# A nanobody against nickel superoxide dismutase

The target was a bacterial nickel superoxide dismutase: MLHKLIDWYDKTVGVEPVSAHCDIPCKIYDPSAAQIAALSVLRFMDLIADVEKKGNLSVADQAELVRLTLQKEEHAEIAKHEIRVIWGDYIKQPHIDKYPDVHSLAHSIMMAGSACKQGLDRANGEKLLKLINEFAELFWATKDVSTFTATSPYPPNETVVYPKLN

The starting nanobody was: QVQLVESGGGLVQPGRSLRLSCAASGYDIDISRSAWYRQAPGKQRELVASITVDGITYYADSVKGRFTISRDNGKNTVYLQMNSLKPEDTAVYYCNVGYPSYWGQGTQVTVSS

The two are predicted to dock like this:
């Protein structure tokens, strides 16, 4: 009896996770998640550089570098993922008819995100953020929303594209 | 005020080249996407080429390998080098900067024998 209850629970609770094919979509798409992830990549690159400046790194410093590097790579992947969601699920043929360059832009973001995973060069993070900002402008243009730029009010204090809502 | 002034259009024979220029004033072209669109008589305006802030380019299939978009940020100018021109390239060419911000008035390109 107990074995069958455990087996039933495992089969019931073990339902495969619903992946990215929600047929009744939340219809909530916002490039800000990708922008925040790209800012985080730059922030982690800066923190890694700060640890490198110490020289003669302790075991604790080396453990910190590993942790920061894993976080940088995770956030680079988040940035890529969030763009793929908008590009794959929100961008439809009428948008593509107006902006057929959306595909090359999305692909450039994938390459820049991969470069950020594979190395520590801050220029790669700056490129990633710039391209994601251009994707954000495109996204808001598809909604007839104007944009502006401003310095984000937190580290790494980079230029970010924001929608003019109202 | 933002102004985009296209120049370099004209009548040319098939197989020849033209270089279009788009001089911007009141707007810094290095902060956003730059693009060239064209509109042939009786057709909808279509994207020909674009360049991102970081220099990544796109070309329509009909012009790939023949046309090159570039910009000179120091001169605040966007260019379209058009090689191996065909009669099908006959159109008014428009400079566009930003998504979907500013447009020039266009320059005529006519390719005929």

## The site

The nanobody sat on a largely helical surface. In CDR1, R33 formed a salt bridge with target D101, and S32 hydrogen-bonded to target E137. CDR2 reached target K127, L131 and E134, while Y58 and framework L47 lay against target P100 and D101. In CDR3, Y99 rested among the target's Y99, E134, E137 and L138.

Numbering runs sequentially along each chain, not by an antibody scheme, and residues belong to the nanobody unless assigned to the target. Every structure and binding change here was computed, and none was measured. Each step modified the best design so far, the current lead, and was compared with it.

## The loops around target E137 and A141

Step 1 made I31K, P100N and S101T. P100 had grazed the target's Y99 and A141, and the other two had no steady contact. The result was a better predicted binder and became the current lead. N100 packed on target A141 and K31 brushed target E137. Elsewhere, Y37 gained a hydrogen bond to the backbone of target K98, and Y99 one to target E134. Replacing a rigid proline may have let CDR3 settle, though no change was tested alone.

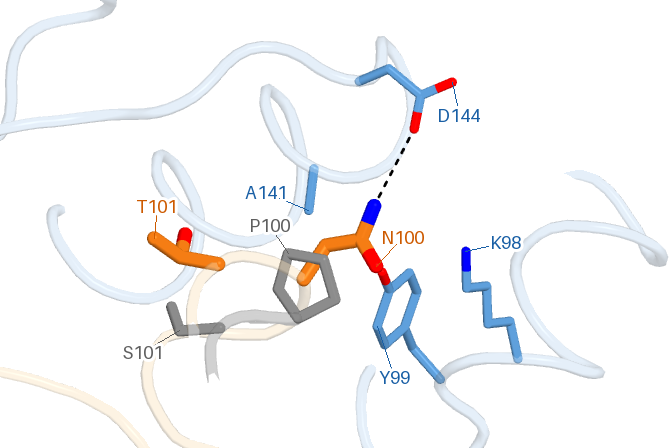
P100N and S101T near target K98, Y99, A141 and D144, with old side chains gray, new ones orange and target residues blue. These views use one predicted model apiece and draw its polar contacts as dashes; the discussion ignores those that don't recur across predictions.

Step 2 combined S32E, D54Q and N100G. S32 had bonded to target E137, D54 had paired with target K127, and N100 had packed on target A141. This was a poorer predicted binder. E32 put a negative charge beside target E137, Q54 packed on target K130 and L131 without a salt bridge, and G100 made no steady contact. Repulsion and lost contacts could each have contributed.

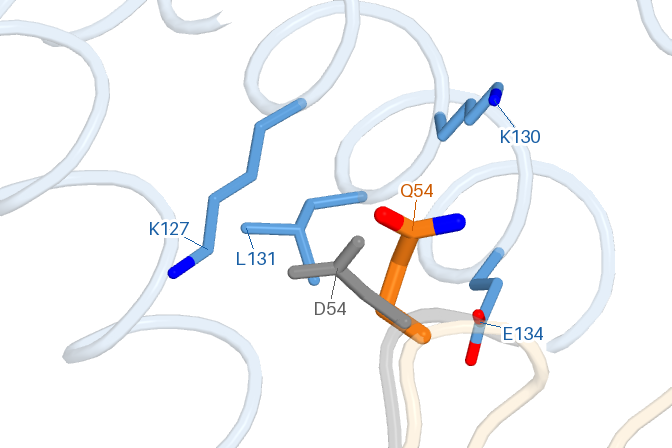
D54Q with target K127, K130, L131 and E134.

## The center of the site

Step 3 brought R33S, G98Q and Y99M. R33 had paired with target D101, G98 had skimmed target E137, and Y99 had packed between the helices and bonded to target E134. The variant was a far poorer predicted binder, with no reliable pose. Losing a salt bridge and an aromatic ring together was a plausible cause.

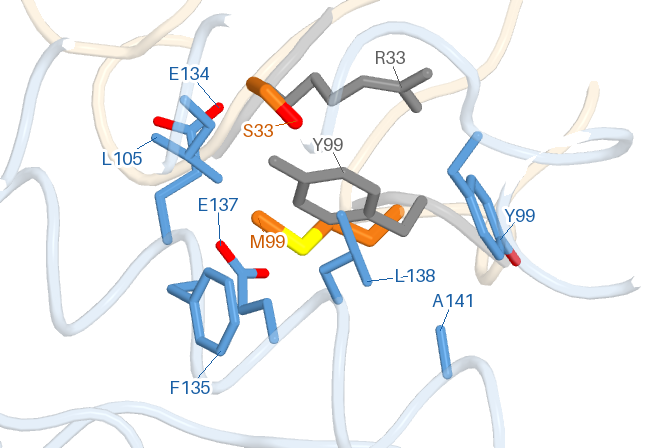
Y99M and R33S laid onto the earlier pose, near target Y99, E134, E137 and L138.

Step 4 tried V53K, Y99D and N100M, at residues that had touched target E134 (V53, through its backbone), the central patch (Y99) and target A141 (N100). A far poorer predicted binder resulted, and its placement was uncertain. An aspartate would probably be ill suited to a spot flanked by glutamates and a leucine.

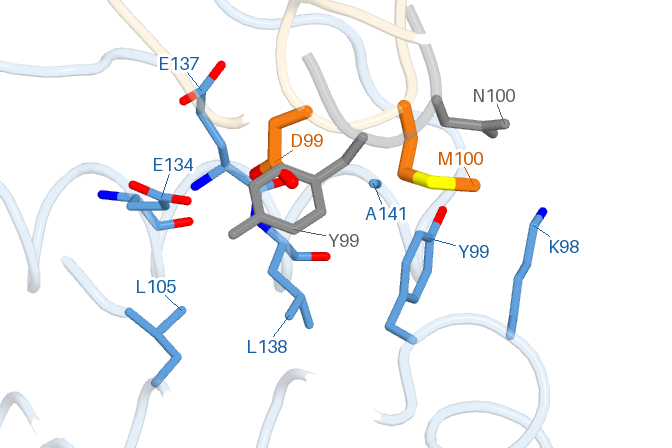
Y99D and N100M laid onto the earlier pose, near target Y99, E134, E137, L138 and A141.

Step 5 was G98A alone, where the glycine had only grazed target E137. It gave a better predicted binder, the new current lead. A98 still hardly touched the target, but Y27 gained a hydrogen bond to target E137 and CDR2 gained packing, while Y37 and S50 lost hydrogen bonds. Alanine allows fewer backbone shapes than glycine, so it may have steadied the loop.

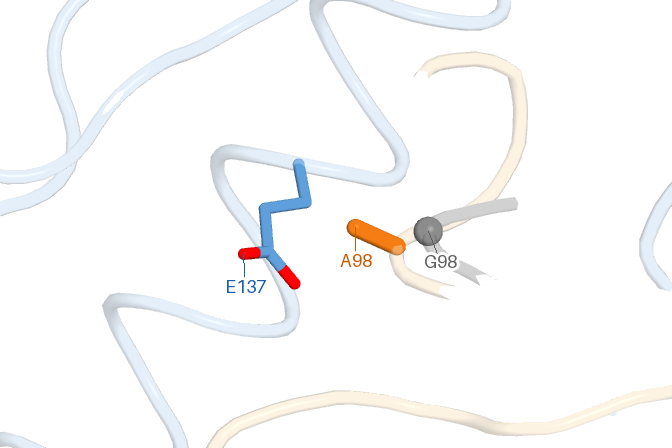
G98A beside target E137.

## CDR1 and the rim

Step 6 made D30S, K31L and I56S. D30's backbone had bonded to target K130, K31 had brushed target K130 and E137, and I56 had packed on target S104. The variant was an equally good predicted binder, and the current lead stayed. S30 had no steady contact, and L31 and S56 made only glancing ones, suggesting that these rim positions carried little load.

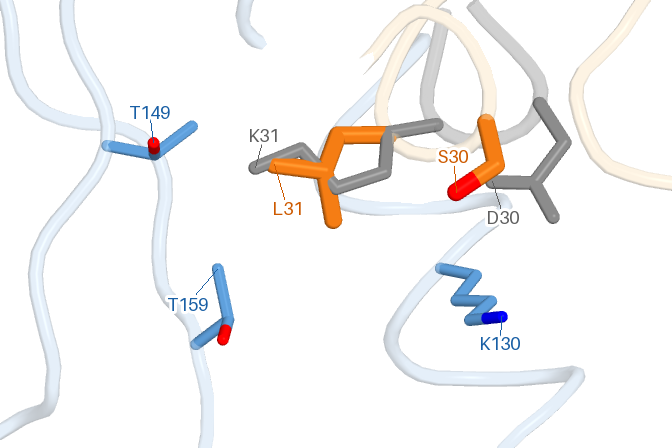
K31L and D30S with target K130, T149 and T159.

Step 7 joined R33K, I56H and T101Y. R33 had paired with target D101 and packed on target E134, I56 had met target S104, and T101 had engaged target S146 and T147. This made a far poorer predicted binder. Yet K33 kept the salt bridge, H56 bonded to target S108, and Y101 bonded to the backbone of target A141 and V145. D54 lost its salt bridge to target K127, but the contacts did not clearly explain so large a drop.

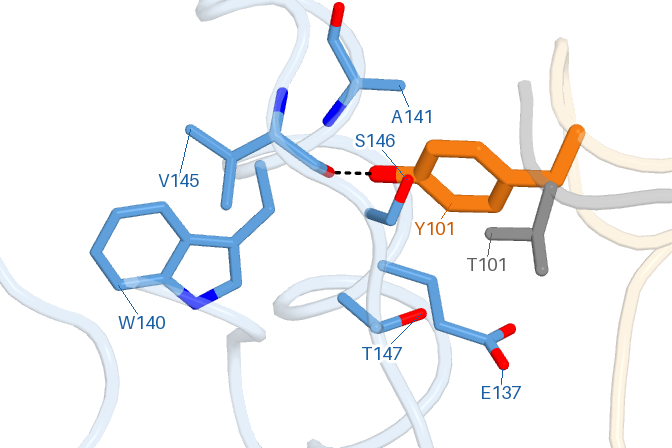
T101Y among target W140, A141, V145, S146 and T147.

Step 8 tried D30S, R33T and I56S, whose old residues had touched target K130, D101 and E134, and S104, respectively. It was a much poorer predicted binder. T33 bonded to target E134 but no longer reached target D101. Because the other two changes had been tolerated in step 6, losing the arginine was the likeliest cause.

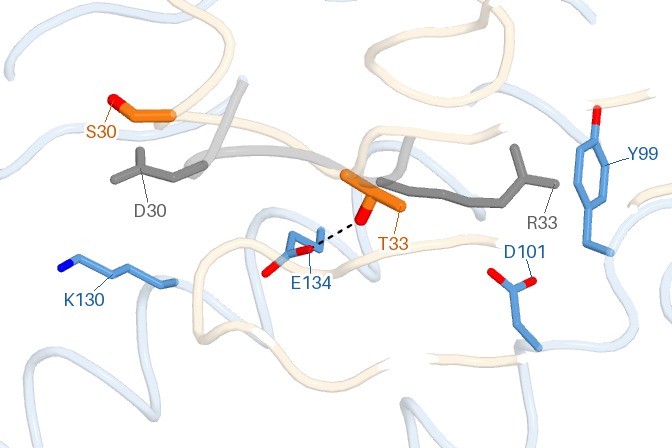
R33T and D30S with target Y99, D101, K130 and E134.

## CDR3 and its neighbors

Step 9 combined D30S, Y99L and N100I. D30 had bonded to target K130, Y99 had filled the central patch and bonded to target D101, and N100 had met target A141 and the backbone of target V145. The outcome was a far poorer predicted binder. L99 kept some packing but lost target D101 and E134, and I100 packed without a hydrogen bond. Purely hydrophobic side chains seemed insufficient for this partly polar surface.

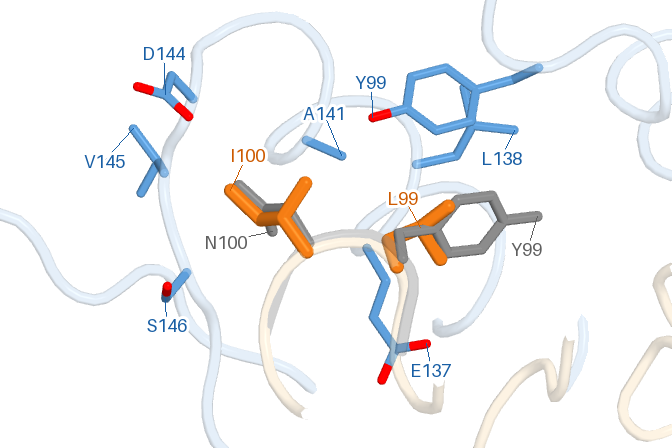
Y99L and N100I near target Y99, E137, L138, A141 and D144.

Step 10 made Y58T, N100D and Y102V. Y58 had packed on target P100, N100 had met target A141 and V145, and Y102 had skimmed target T147. The design was a poorer predicted binder. T58 still touched target P100, V102 had no steady contact, and D100 left its old partners for a salt bridge with target K98. That new pair apparently did not repay the lost packing.

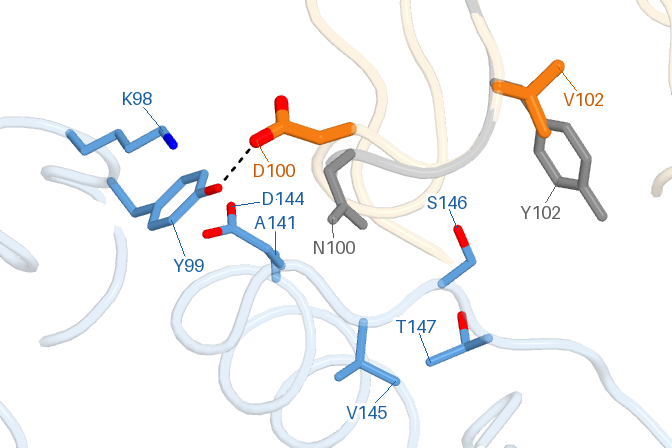
N100D and Y102V with target K98, Y99, A141, V145 and T147.

Step 11 brought D30S, T52N and A98K. D30 had bonded to target K130, T52 had packed on target D101, and A98 had grazed target E137. A better predicted binder emerged and became the current lead, keeping all three changes. S30 made no steady contact, N52 hydrogen-bonded to target E134, and K98 packed on target E137 and bonded to the backbone of target T147. Y37 and S50 regained their hydrogen bonds. An amide suits a carboxylate partner, so N52 may have helped, but it was not isolated.

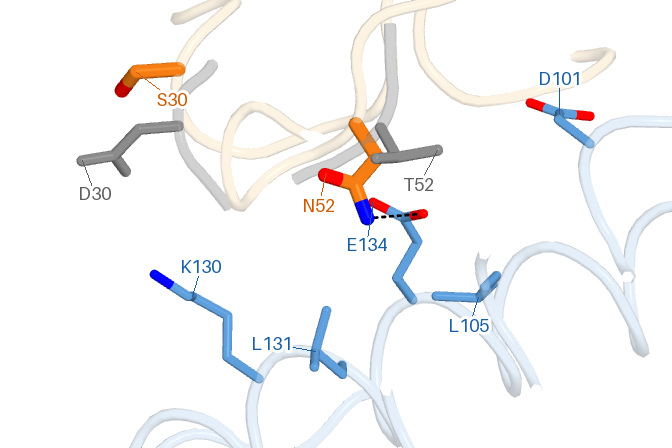
T52N and D30S with target D101, K130, L131 and E134.

## Around target D101 and E134

Step 12 tried R33I, N52G and Y99I. R33 had paired with target D101, while N52 and Y99 had both packed on and bonded to target E134. This was a far poorer predicted binder, lacking a dependable pose. None of the replacement side chains could hydrogen-bond, which probably left both acidic residues poorly matched.

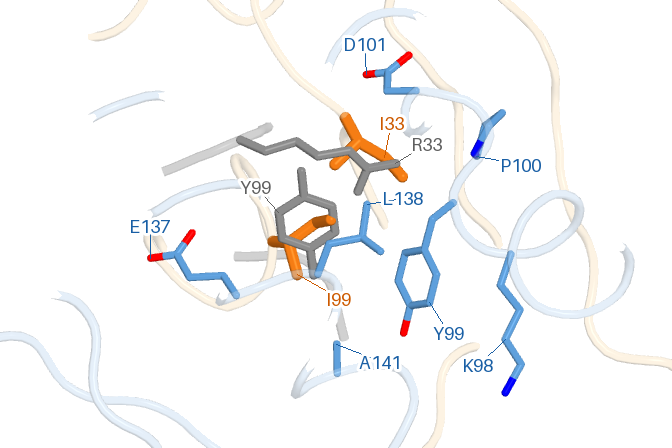
Y99I and R33I laid onto the earlier pose, near target Y99, D101, E137 and L138.

Step 13 made R33T, N52T and K98G, at residues that had engaged target D101, E134, and E137 and T147, respectively. The variant was a poorer predicted binder. T33 bonded to target E134, T52 packed on target D101, and G98 scarcely touched target E137. The salt bridge was gone and two earlier changes were undone, so the cost could not be assigned to any one.

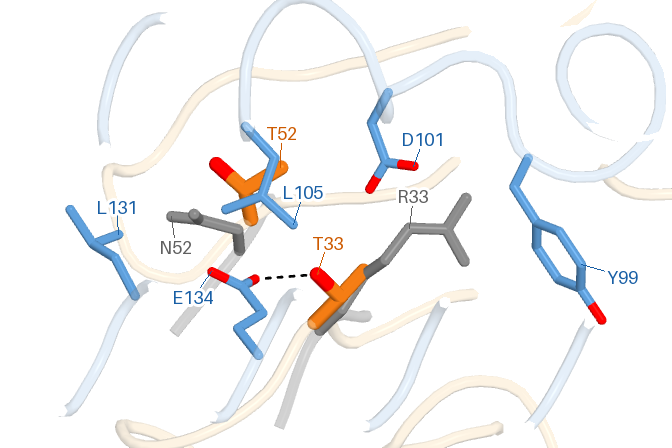
R33T and N52T with target D101, L105, L131 and E134.

Step 14 combined R33H, N52G and Y58K. The old residues had touched target D101, E134, and P100 and D101, respectively. They gave way to a much poorer predicted binder. H33 hydrogen-bonded to target D101, G52 only brushed target E134, and K58 lost target P100. Histidine is short and mostly uncharged, so it was probably a weak substitute for arginine.

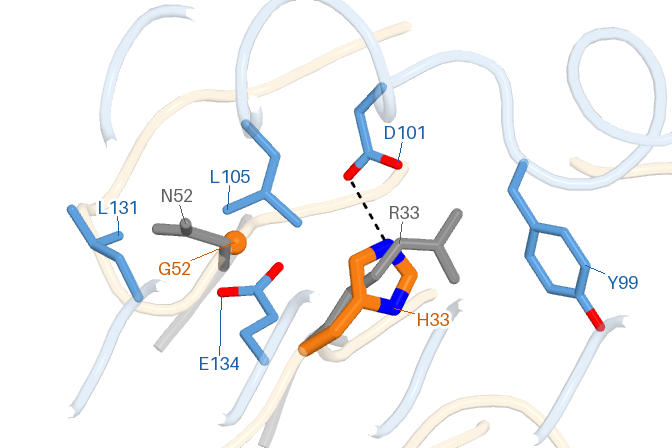
R33H and N52G with target D101, L105, L131 and E134.

Step 15 was K98N alone. The lysine had packed on target E137 and bonded to the backbone of target T147. The variant was neither a better nor a poorer predicted binder, and the current lead stood. N98 touched both partners only lightly, implying that the lysine's charge and contacts added little.

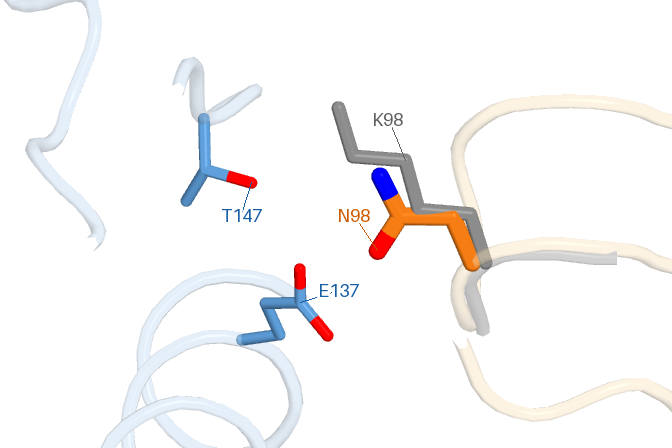
K98N with target E137 and T147.

## CDR2 and the helical face

Step 16 brought I56W, Y58G and Y99S. I56 had skimmed target S108 and L131, Y58 had lain on target P100 and D101, and Y99 had occupied the central patch. The result was a far poorer predicted binder that could not be placed with confidence. Removing both tyrosine rings probably took away much of the packing surface.

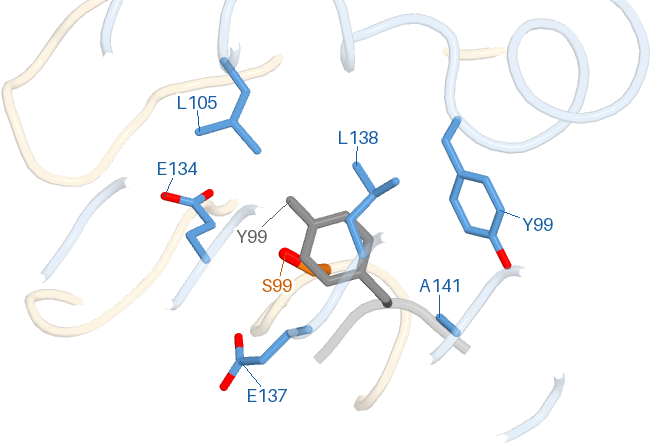
Y99S laid onto the earlier pose, near target Y99, E134, E137 and L138.

Step 17 tried R33Y, N52F and D54T. R33 had paired with target D101, N52 had bonded to target E134, and D54 had formed salt bridges with target K127 and K130. It was a poorer predicted binder. Y33 bonded to target D101, F52 packed on target D101, S104 and L105, and T54 kept only packing. Aromatic contact may have partly offset the lost charge pairs.

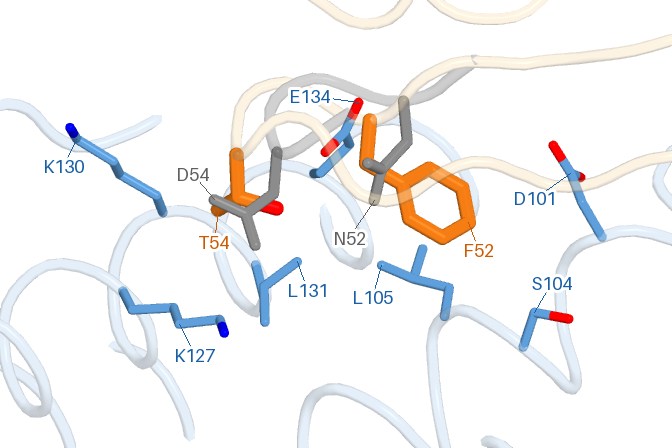
N52F and D54T with target D101, S104, L105, K127, K130 and E134.

Step 18 was R33N alone, replacing the arginine that had paired with target D101. This single change made a far poorer predicted binder. N33 bonded to target E134 instead, and D54 lost its packing on target L131. Together with step 7, this suggested that arginine's reach and shape mattered along with its charge.

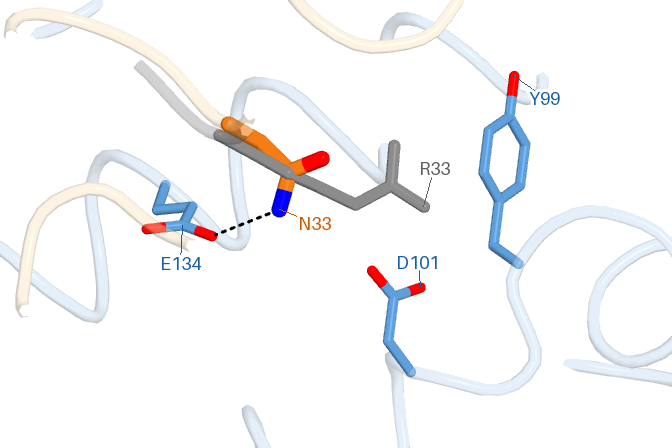
R33N with target Y99, D101 and E134.

## What this target wants

The overall best came from step 11. It was a far better predicted binder than the start, with a confidently modelled interface, and carried D30S, I31K, T52N, G98K, P100N and S101T.

Its sequence was: QVQLVESGGGLVQPGRSLRLSCAASGYDISKSRSAWYRQAPGKQRELVASINVDGITYYADSVKGRFTISRDNGKNTVYLQMNSLKPEDTAVYYCNVKYNTYWGQGTQVTVSS

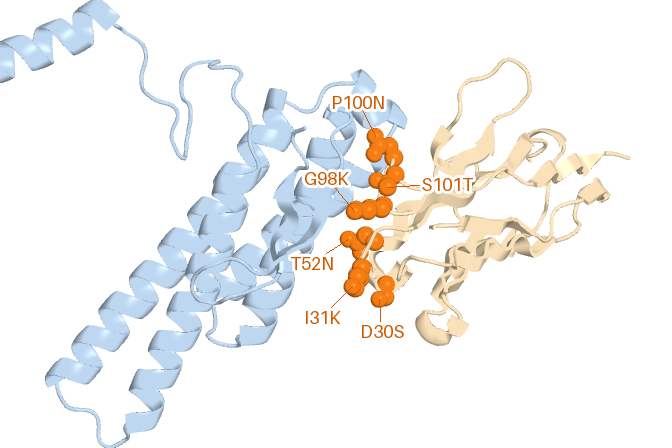
The final complex, with the target pale blue, the nanobody pale orange and side chains that differ from the start as orange spheres.

The predictions favored arginine at 33, paired with target D101. Every variant without it was a poorer predicted binder, even one with lysine. They also favored tyrosine at 99, whose ring packed among the target's Y99, E134, E137 and L138 while its hydroxyl could bond to a nearby acid. Every replacement there accompanied a large predicted loss, though always alongside other changes.

Around that core, on evidence from combined changes, the predictions favored asparagine at 52 for target E134, aspartate at 54 for target K127 and K130, tyrosine at 58 over target P100, and asparagine at 100 against target A141. Position 98 did better with alanine than glycine and accepted lysine or asparagine equally, while 30, 31 and 56 appeared tolerant. The predictions argued against placing acids near target E134 and E137, shrinking the tyrosines, and trading the established salt bridges for neutral contacts.